# Mutating a nanobody against a Pichiaceae inhibitor I9 domain protein

The target is an inhibitor I9 domain-containing protein from the yeast family Pichiaceae, possibly a single domain of it. The site is largely helical, bordered by strand and loop residues.

Target sequence: MTNPDFKTYIVTLKENAAVENFKKAINAIGGEIGHEYSLIKGFSIKIPSISASELHKTEGINTIEEDKEVNIQ

Starting nanobody: QVQLVESGGGLVQAGGSLRLSCAASGSTSGLLSMGWYRQAPGKQRDFLAVITSDLEAAYADSVKGRFTISRDNAKNTAYLQMNSLKVEDTAVYYCAALVGGPELSAYWGQGTQVTVSS

Co-folded model of the target and the binder:
């Protein structure tokens, strides 16, 4: 069953961010980590949509964008 | 640096209600989301609900309509109101909190037992 309160985001971390702490934090808010893009310190994550803005409130997050649709050419 | 203490668990008959509390103490100035989870014997820990510092809430489908998360930011305390309890809700219930700062950190409480009898 789909859970409409959860959405997928693409997140990149700052150079000095602790990846394991980030993963623990995502799990603590009910989220799941999908793909890991190790070359850019990036992740796809599925989290409650209400939690995305809270991630911006912390140091260590470089970018966070909702992954609505990907039209790759 | 943040301590979470759950309370309010106990024995309750099926169909009954129970309210859990999770009080955060210590270095709480960076406190963000607080959430509730549960773990039944032999099962993985399940997400139930999360509430942001701006008081927006999200729920797992399994508990929507029966459970309500809330919080009092002045007390750094989150609550889980559990209604229409079923035997399947028997578990240890855990509180978690997300704290911002130099690094994003997560903290967990020790858990409180909820037992629902038929």
């Amino acid at each position: 069953m789909t859970n409409p309160d959860f959405k997928t985001y693409i997140v990149t971390l700052k150079e000095n961010a602790a990846v394991e702490n980030f993963k623990k934090a995502i799990n603590a808010i009910g989220g799941e980590i999908g793909h890991e893009y190790s070359l850019i310190k990036g992740f796809s994550i599925k989290i409650p949509s209400i939690s995305a803005s809270e991630l911006h409130k912390t140091e260590g997050i470089n970018t966070i964008e909702e992954d609505k649709e990907v039209n790759i050419q | 640096q943040v301590q979470l203490v759950e309370s309010g668990g106990g024995l309750v008959q099926a169909g009954g209600s129970l309210r859990l509390s999770c009080a955060a103490s210590g270095s709480t100035s960076g406190l963000l989301s607080m959430g509730w989870y549960r773990q039944a014997p032999g099962k993985q820990r399940d997400f139930l609900a999360v509430i942001t510092s701006d008081l927006e809430a999200a729920y797992a489908d399994s508990v929507k309509g029966r459970f309500t998360i809330s919080r009092d930011n002045a007390k750094n305390t989150a609550y889980l109101q559990m209604n229409s309890l079923k035997v399947e809700d028997t578990a240890v219930y855990y509180c978690a909190a997300l704290v911002g700062g130099p690094e994003l950190s997560a903290y967990w409480g020790q858990g409180t037992q909820v037992t629902v009898s038929s």

Numbering is sequential along each chain, not by an antibody scheme. At the start, CDR1 meets target Glu54, CDR2 covers target Pro48 and Ile50, and CDR3 and the framework lie against the stretch from target Asn21 to Gly30. All structures and outcomes here are computed predictions, untested by experiment.

## Ser33 to Arg and Pro102 to Asp

Mutating binder Ser33 to Arg and Pro102 to Asp puts the candidate far behind the starting design in the prediction. Ser33 hydrogen-bonds to target Glu54 through both backbone and side chain, whereas Pro102 only grazes target Glu59. The candidate cannot be placed reliably. Arginine may be too large here, but the two effects are not separated.

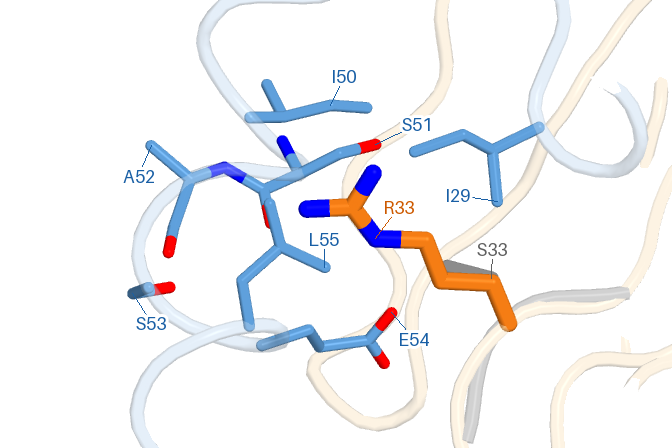
Ser33 to Arg, overlaid on the earlier pose, with the old side chain gray, the new one orange and target residues, including Ile29 and Glu54, blue. Each close-up shows one of several predicted models, with close polar atoms joined by dashes; a bond that most other predictions lack is treated as absent in the text.

## Ala58 to Asn

Ala58 to Asn, in CDR2, is predicted to destabilize the complex severely. Alanine sits against target Asp5, Pro48 and Ile50, and with asparagine no dependable binding arrangement emerges. A larger, polar group probably fits poorly against this mostly nonpolar patch.

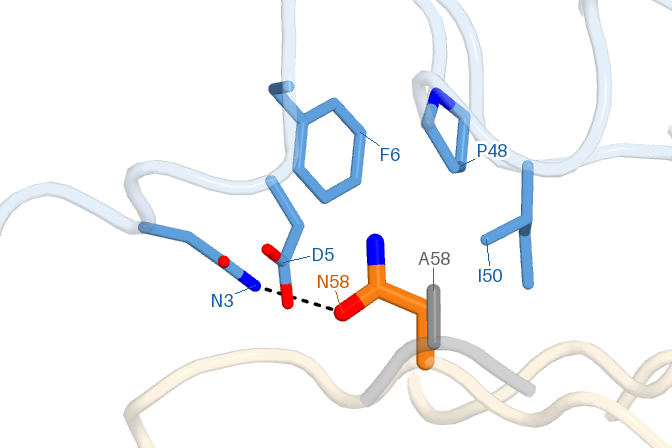
Ala58 to Asn, beside target Asp5, Pro48 and Ile50.

## Leu32 to Tyr

With Leu32 to Tyr in CDR1, the prediction is essentially unchanged, and the starting design remains the current lead. Either side chain rests against target Glu54, so the ring finds no new partner. Binder Ala58 loses contact with target Pro48 at no evident cost.

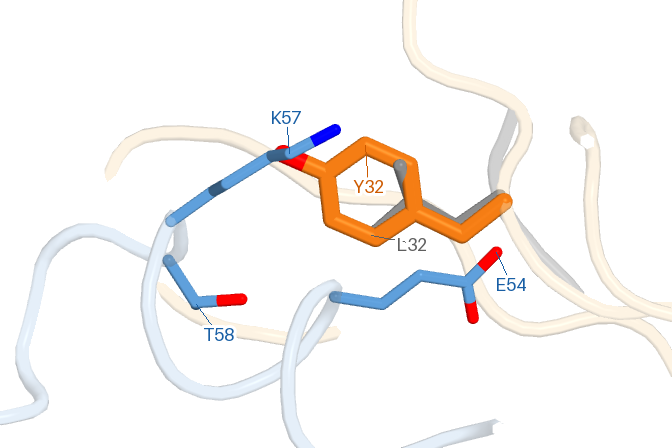
Leu32 to Tyr, with target Glu54, Lys57 and Thr58.

## Ser33 to Gly and Glu56 to Arg

The candidate pairing Ser33 to Gly with Glu56 to Arg scores below the current lead. Glycine keeps the backbone hydrogen bond to target Glu54 but cannot supply the hydroxyl's. Binder Leu32 also slips off that glutamate, and binder Phe47 off target Ile29. In CDR2, Arg56 stays against target Ile50 and adds a hydrogen bond to target Ser53, apparently too little to compensate.

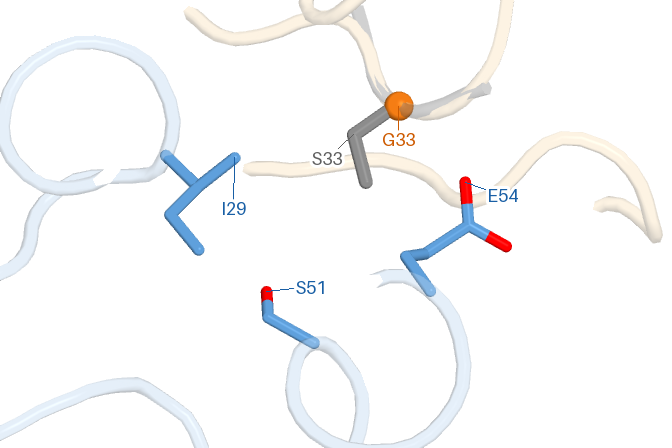
Ser33 to Gly, near target Ile29, Ser51 and Glu54.

## Gly101 to Phe

The modelled interface improves with Gly101 to Phe in CDR3, and this candidate becomes the current lead. Glycine only brushes target Glu59, and phenylalanine has no consistent partner. Its neighbours make the gains: binder Gly100 forms a hydrogen bond with target Glu59, backbone to backbone, and binder Leu104 reaches target Phe22. Replacing a flexible glycine may favor a loop shape that fits better.

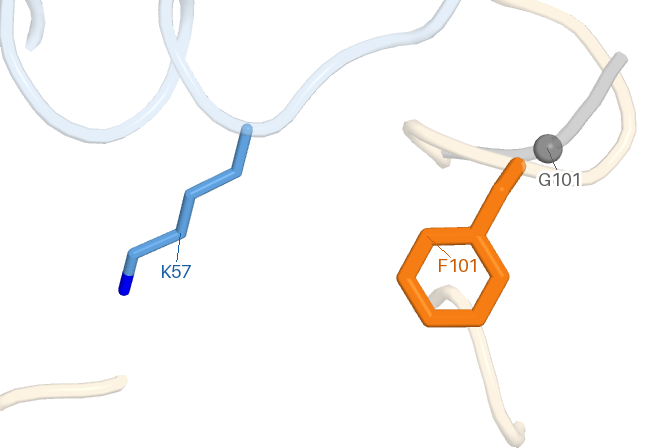
Gly101 to Phe, shown with target Lys57.

## Ala106 to Asp

Ala106 to Asp, in CDR3, comes out far behind in the prediction. Alanine lies against target Lys24. Aspartate keeps that contact without forming a salt bridge and also meets target Ala28, which binder Ala96 no longer touches. Crowding a carboxylate against a nonpolar surface is a plausible cause.

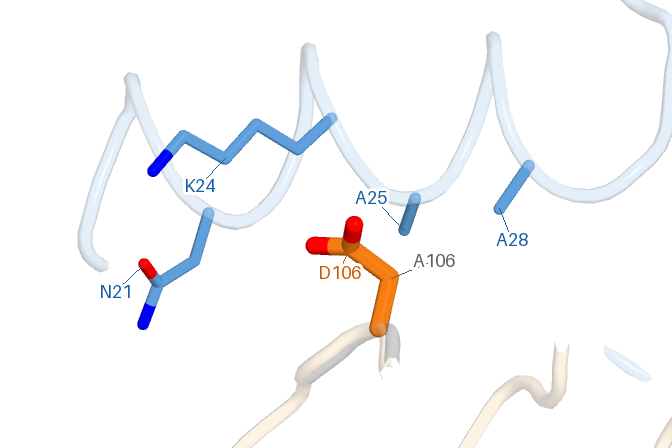
Ala106 to Asp, alongside target Lys24, Ala25 and Ala28.

## Ser33 to Tyr

Changing binder Ser33 to Tyr is predicted to diminish binding sharply. Serine's hydrogen bonds to target Glu54 give way to a complex too uncertain to interpret. Tyrosine also has a hydroxyl, but carries it on a ring that is probably too bulky for the space.

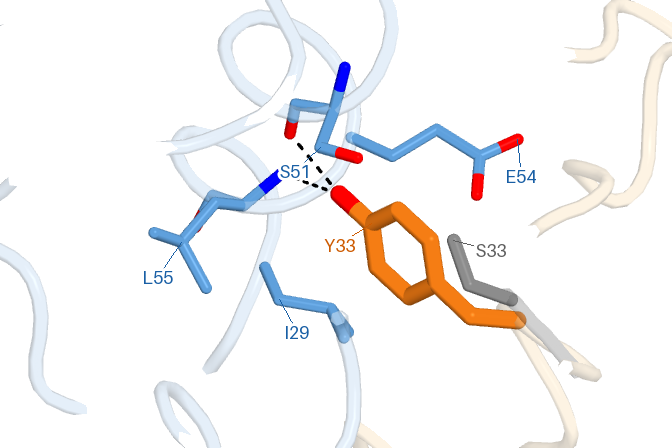
Ser33 to Tyr, among target Ile29, Glu54 and Leu55.

## Ser33 to Gly and Thr52 to Glu

Together, Ser33 to Gly and Thr52 to Glu score far below the current lead. Thr52, in CDR2, normally touches target Ile50 and Glu54, but this candidate has no trustworthy placement. Removing a hydrogen-bond donor while adding negative charge beside the target's glutamate could explain the result.

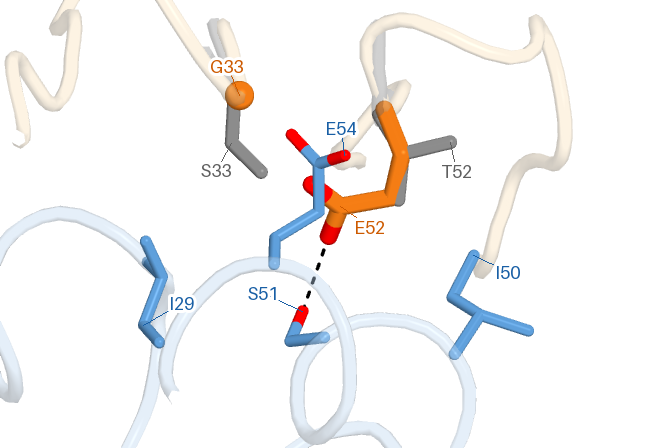
Thr52 to Glu and Ser33 to Gly, with target Ile50 and Glu54.

## Phe101 to Gly and Ser105 to Phe

When Phe101 to Gly accompanies Ser105 to Phe in CDR3, the modelled interface deteriorates. Phe105 reaches target Asn21, where serine had no lasting contact. However, the contacts with target Glu59 and Phe22 that arrived with Phe101 disappear, as does that of binder Ala96 with target Ala28. This fits the idea that Phe101 shapes the loop.

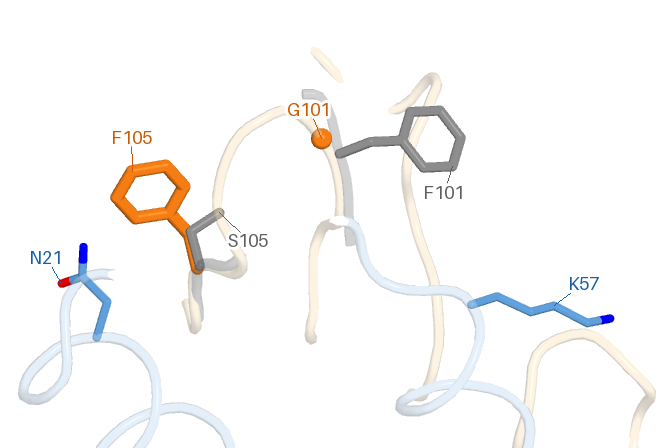
Phe101 to Gly and Ser105 to Phe, with target Asn21 and Lys57.

## Tyr59 to Leu

Tyr59 to Leu, in CDR2, scores level with the current lead and is not kept. In that lead, tyrosine only skims target Asn3 and Asp5, and leucine skims Asn3 alone. Binder Ala58 loses target Asp5, but little seems to depend on the ring.

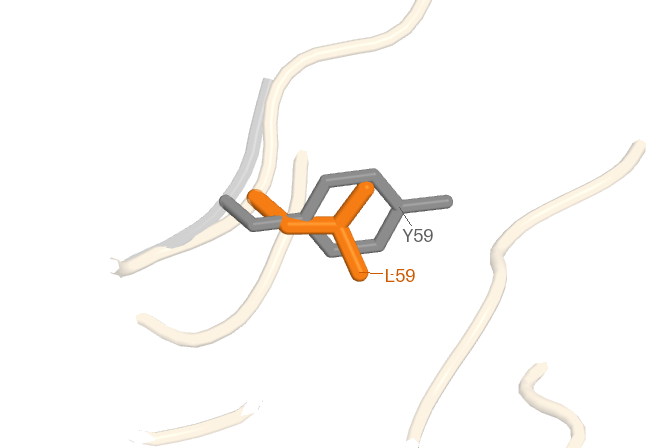
Tyr59 to Leu, with no target residue near enough to draw.

## Glu56 to Arg and Leu98 to Ile

Glu56 to Arg combined with Leu98 to Ile is predicted to stabilize the complex, and both join Phe101 in the current lead. Like glutamate, binder Arg56 lies against target Ile50, but it also donates hydrogen bonds to that residue's backbone and to target Ser53.

In CDR3, Ile98 retains leucine's contacts with target Ala25 and Ile29. Binder Leu104 gains target Leu55, while binder Asp54 loses a salt bridge to target Lys57. The benefit could come from the hydrogen bonds, a closer nonpolar fit or both.

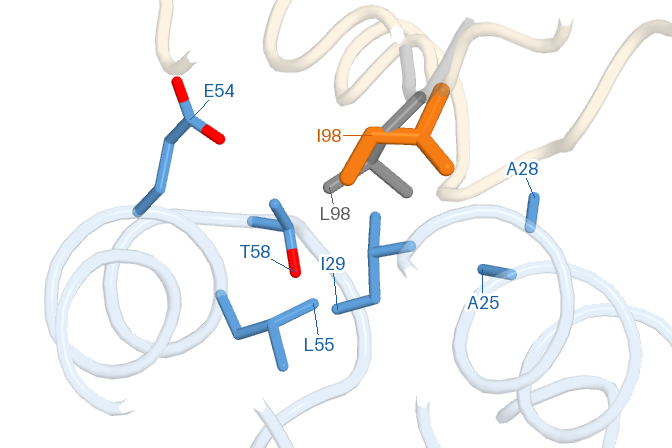
Leu98 to Ile, facing target Ala25, Ile29 and Leu55.

## Ile98 to Leu and Pro102 to Thr

A large predicted drop follows Ile98 to Leu with Pro102 to Thr. Both CDR3 positions keep their partners, target Ala25 and Ile29 for the first and, marginally, target Glu59 for the second. Framework Phe47 loses target Ile29, but the contacts hardly explain so large an effect.

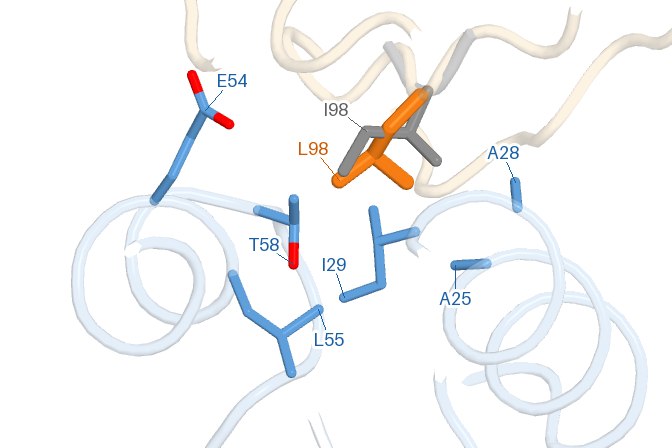
Ile98 to Leu, with target Ala25, Ile29 and Thr58.

## Arg56 to Glu and Ser105 to Glu

Arg56 to Glu with Ser105 to Glu makes no clear difference to the prediction, so the current lead stands. Arginine's hydrogen bonds to target Ile50 and Ser53 vanish, binder Leu104 leaves target Leu55, and binder Glu105 just reaches target Asn21. Unless Glu105 compensates, those bonds contribute little, which points tentatively to Ile98 as the source of the earlier gain.

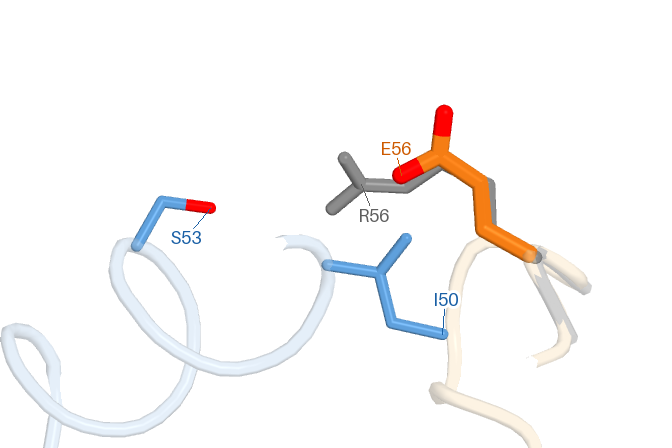
Arg56 to Glu, next to target Ile50 and Ser53.

## Tyr59 to Trp

The Tyr59 to Trp candidate comes out behind in the prediction. In the current lead, the backbone of binder Tyr59 hydrogen-bonds to target Asn3, which tryptophan scarcely contacts. Framework Asp61 also loses target Asn3, and framework Lys64 its salt bridge to target Asp5. The larger ring may displace this edge of the interface.

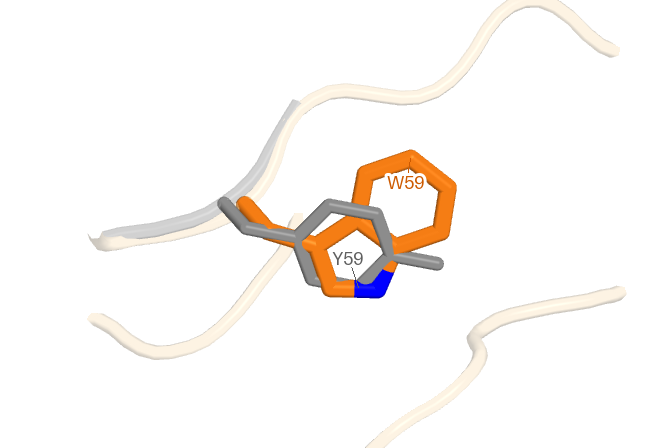
Tyr59 to Trp, with no target residue within drawing range.

## Val50 to Ile and Pro102 to Ser

Binding is predicted to diminish with binder Val50 to Ile and Pro102 to Ser. The CDR2 isoleucine meets target Ile29 and Pro48 as valine does, and serine, like proline, grazes target Glu59. Only binder Asp61 loses a contact, with target Asn3. Extra bulk or a looser CDR3 might be responsible, but the contacts do not settle it.

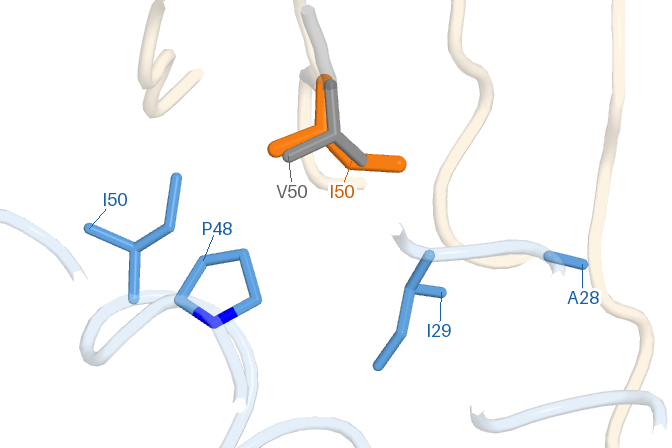
Binder Val50 to Ile, against target Ile29 and Pro48.

## Ile98 to Leu and Phe101 to Gly

Reverting Ile98 to Leu and Phe101 to Gly makes the modelled interface deteriorate greatly. Binder Leu98 still meets target Ala25 and Ile29, and the Gly101 backbone gains a hydrogen bond to target Thr58. Yet binder Phe47, Asp61 and Leu104 lose target Ile29, Asn3 and Phe22, respectively. Both candidates that restore Leu98 lose the Phe47 contact, suggesting that shape at position 98 affects nearby packing.

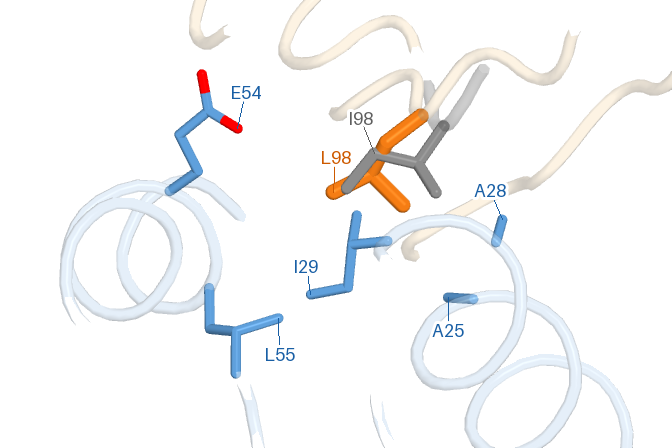
Ile98 to Leu, beside target Ala25, Ala28 and Ile29.

## Leu32 to Thr and Ile98 to Val

Leu32 to Thr plus Ile98 to Val roughly ties with the current lead, and neither mutation is carried forward. Binder Thr32 keeps target Glu54, while Val98 keeps target Ala25 but loses Ile29. Binder Phe101 now touches target Lys57 and Thr58, and binder Leu104 trades target Leu55 for a backbone hydrogen bond to target Asn21. Valine shares isoleucine's branching at the beta carbon, which may be why it is tolerated.

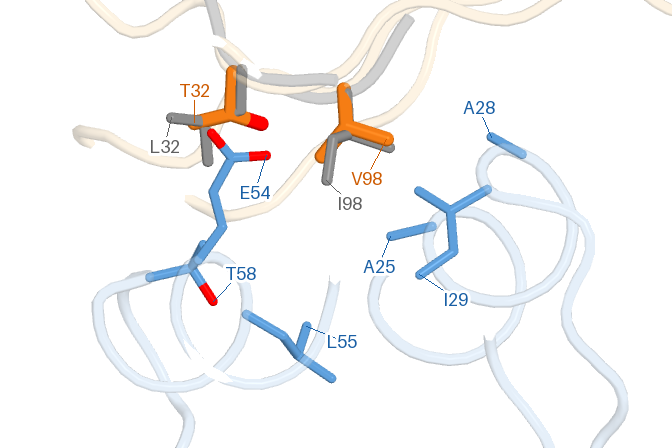
Ile98 to Val and Leu32 to Thr, with target Ala25, Ile29 and Glu54.

## Tyr59 to Phe and Leu104 to Asn

Tyr59 to Phe with Leu104 to Asn is predicted to destabilize the complex strongly. Binder Leu104 nestles among target Phe22, Ala25, Leu55 and Thr58, whereas asparagine merely brushes target Asn21 and Glu59. Binder Leu32 gains target Lys57, and binder Asp54 approaches the like-charged target Glu54. Since the Phe59 backbone still bonds to target Asn3 and adds Asp5, lost hydrophobic packing at position 104 is the likelier cause.

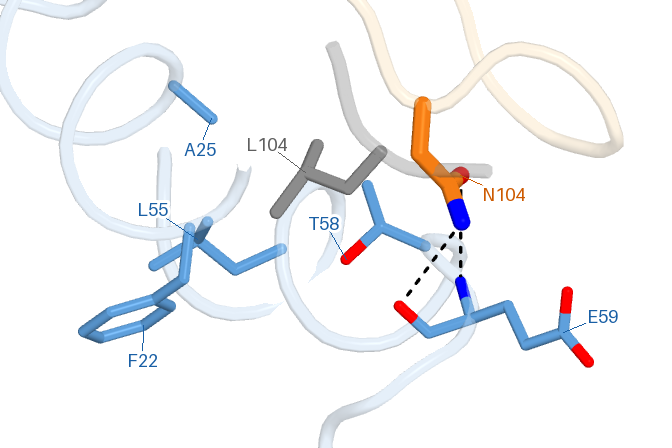
Leu104 to Asn, near target Phe22, Ala25, Leu55 and Thr58.

## Leu104 to Phe

Binder Leu104 to Phe scores far below the current lead. The ring contacts target Phe22, Ala25, Leu55 and Thr58 just as leucine does, and only binder Asp61 loses its partner, target Asn3. The contacts leave the drop largely unexplained, though a broad, flat ring may fit this patch poorly.

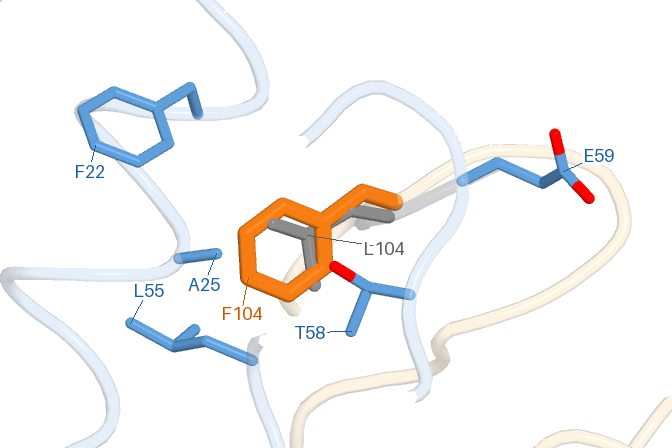
Leu104 to Phe, among target Phe22, Ala25, Leu55 and Thr58.

## The resulting design: Glu56 to Arg, Leu98 to Ile and Gly101 to Phe

The best design carries these three mutations and comes out far ahead of the start in the prediction, with moderate confidence in its modelled interface.

Final sequence: QVQLVESGGGLVQAGGSLRLSCAASGSTSGLLSMGWYRQAPGKQRDFLAVITSDLRAAYADSVKGRFTISRDNAKNTAYLQMNSLKVEDTAVYYCAAIVGFPELSAYWGQGTQVTVSS

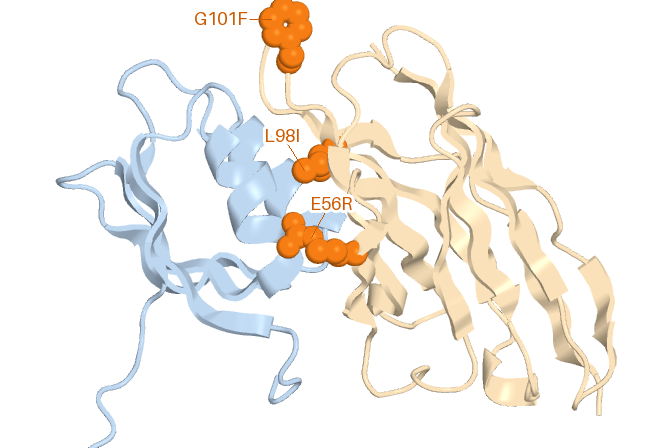
The final complex, with the target pale blue, the binder pale orange and binder Arg56, Ile98 and Phe101 as orange spheres.

## What this target wants from a binder

The predictions favor aliphatic CDR3 side chains against the target's helices: leucine at binder position 104 and a beta-branched residue at 98, although 98 is never mutated alone. They also favor phenylalanine over glycine at 101, the only gain isolated to one mutation, probably through loop shape.

Around target Glu54, they favor a small hydrogen-bond donor, binder Ser33, with Thr52 nearby. Near target Pro48 and Ile50, they favor compact nonpolar residues, binder Ala58 and, less certainly, Val50. Framework Tyr37 bonds to the target backbone from Asn27 to Gly30, with Phe47 and Trp108 adding aromatic packing, though no candidate varies these.

Binder positions 32, 56 and 59 appear more tolerant, apart from tryptophan at 59. The predictions disfavor bulk at binder position 33, asparagine at 58, aspartate at 106 and phenylalanine at 104, and probably also a polar residue at 104 or added negative charge beside target Glu54.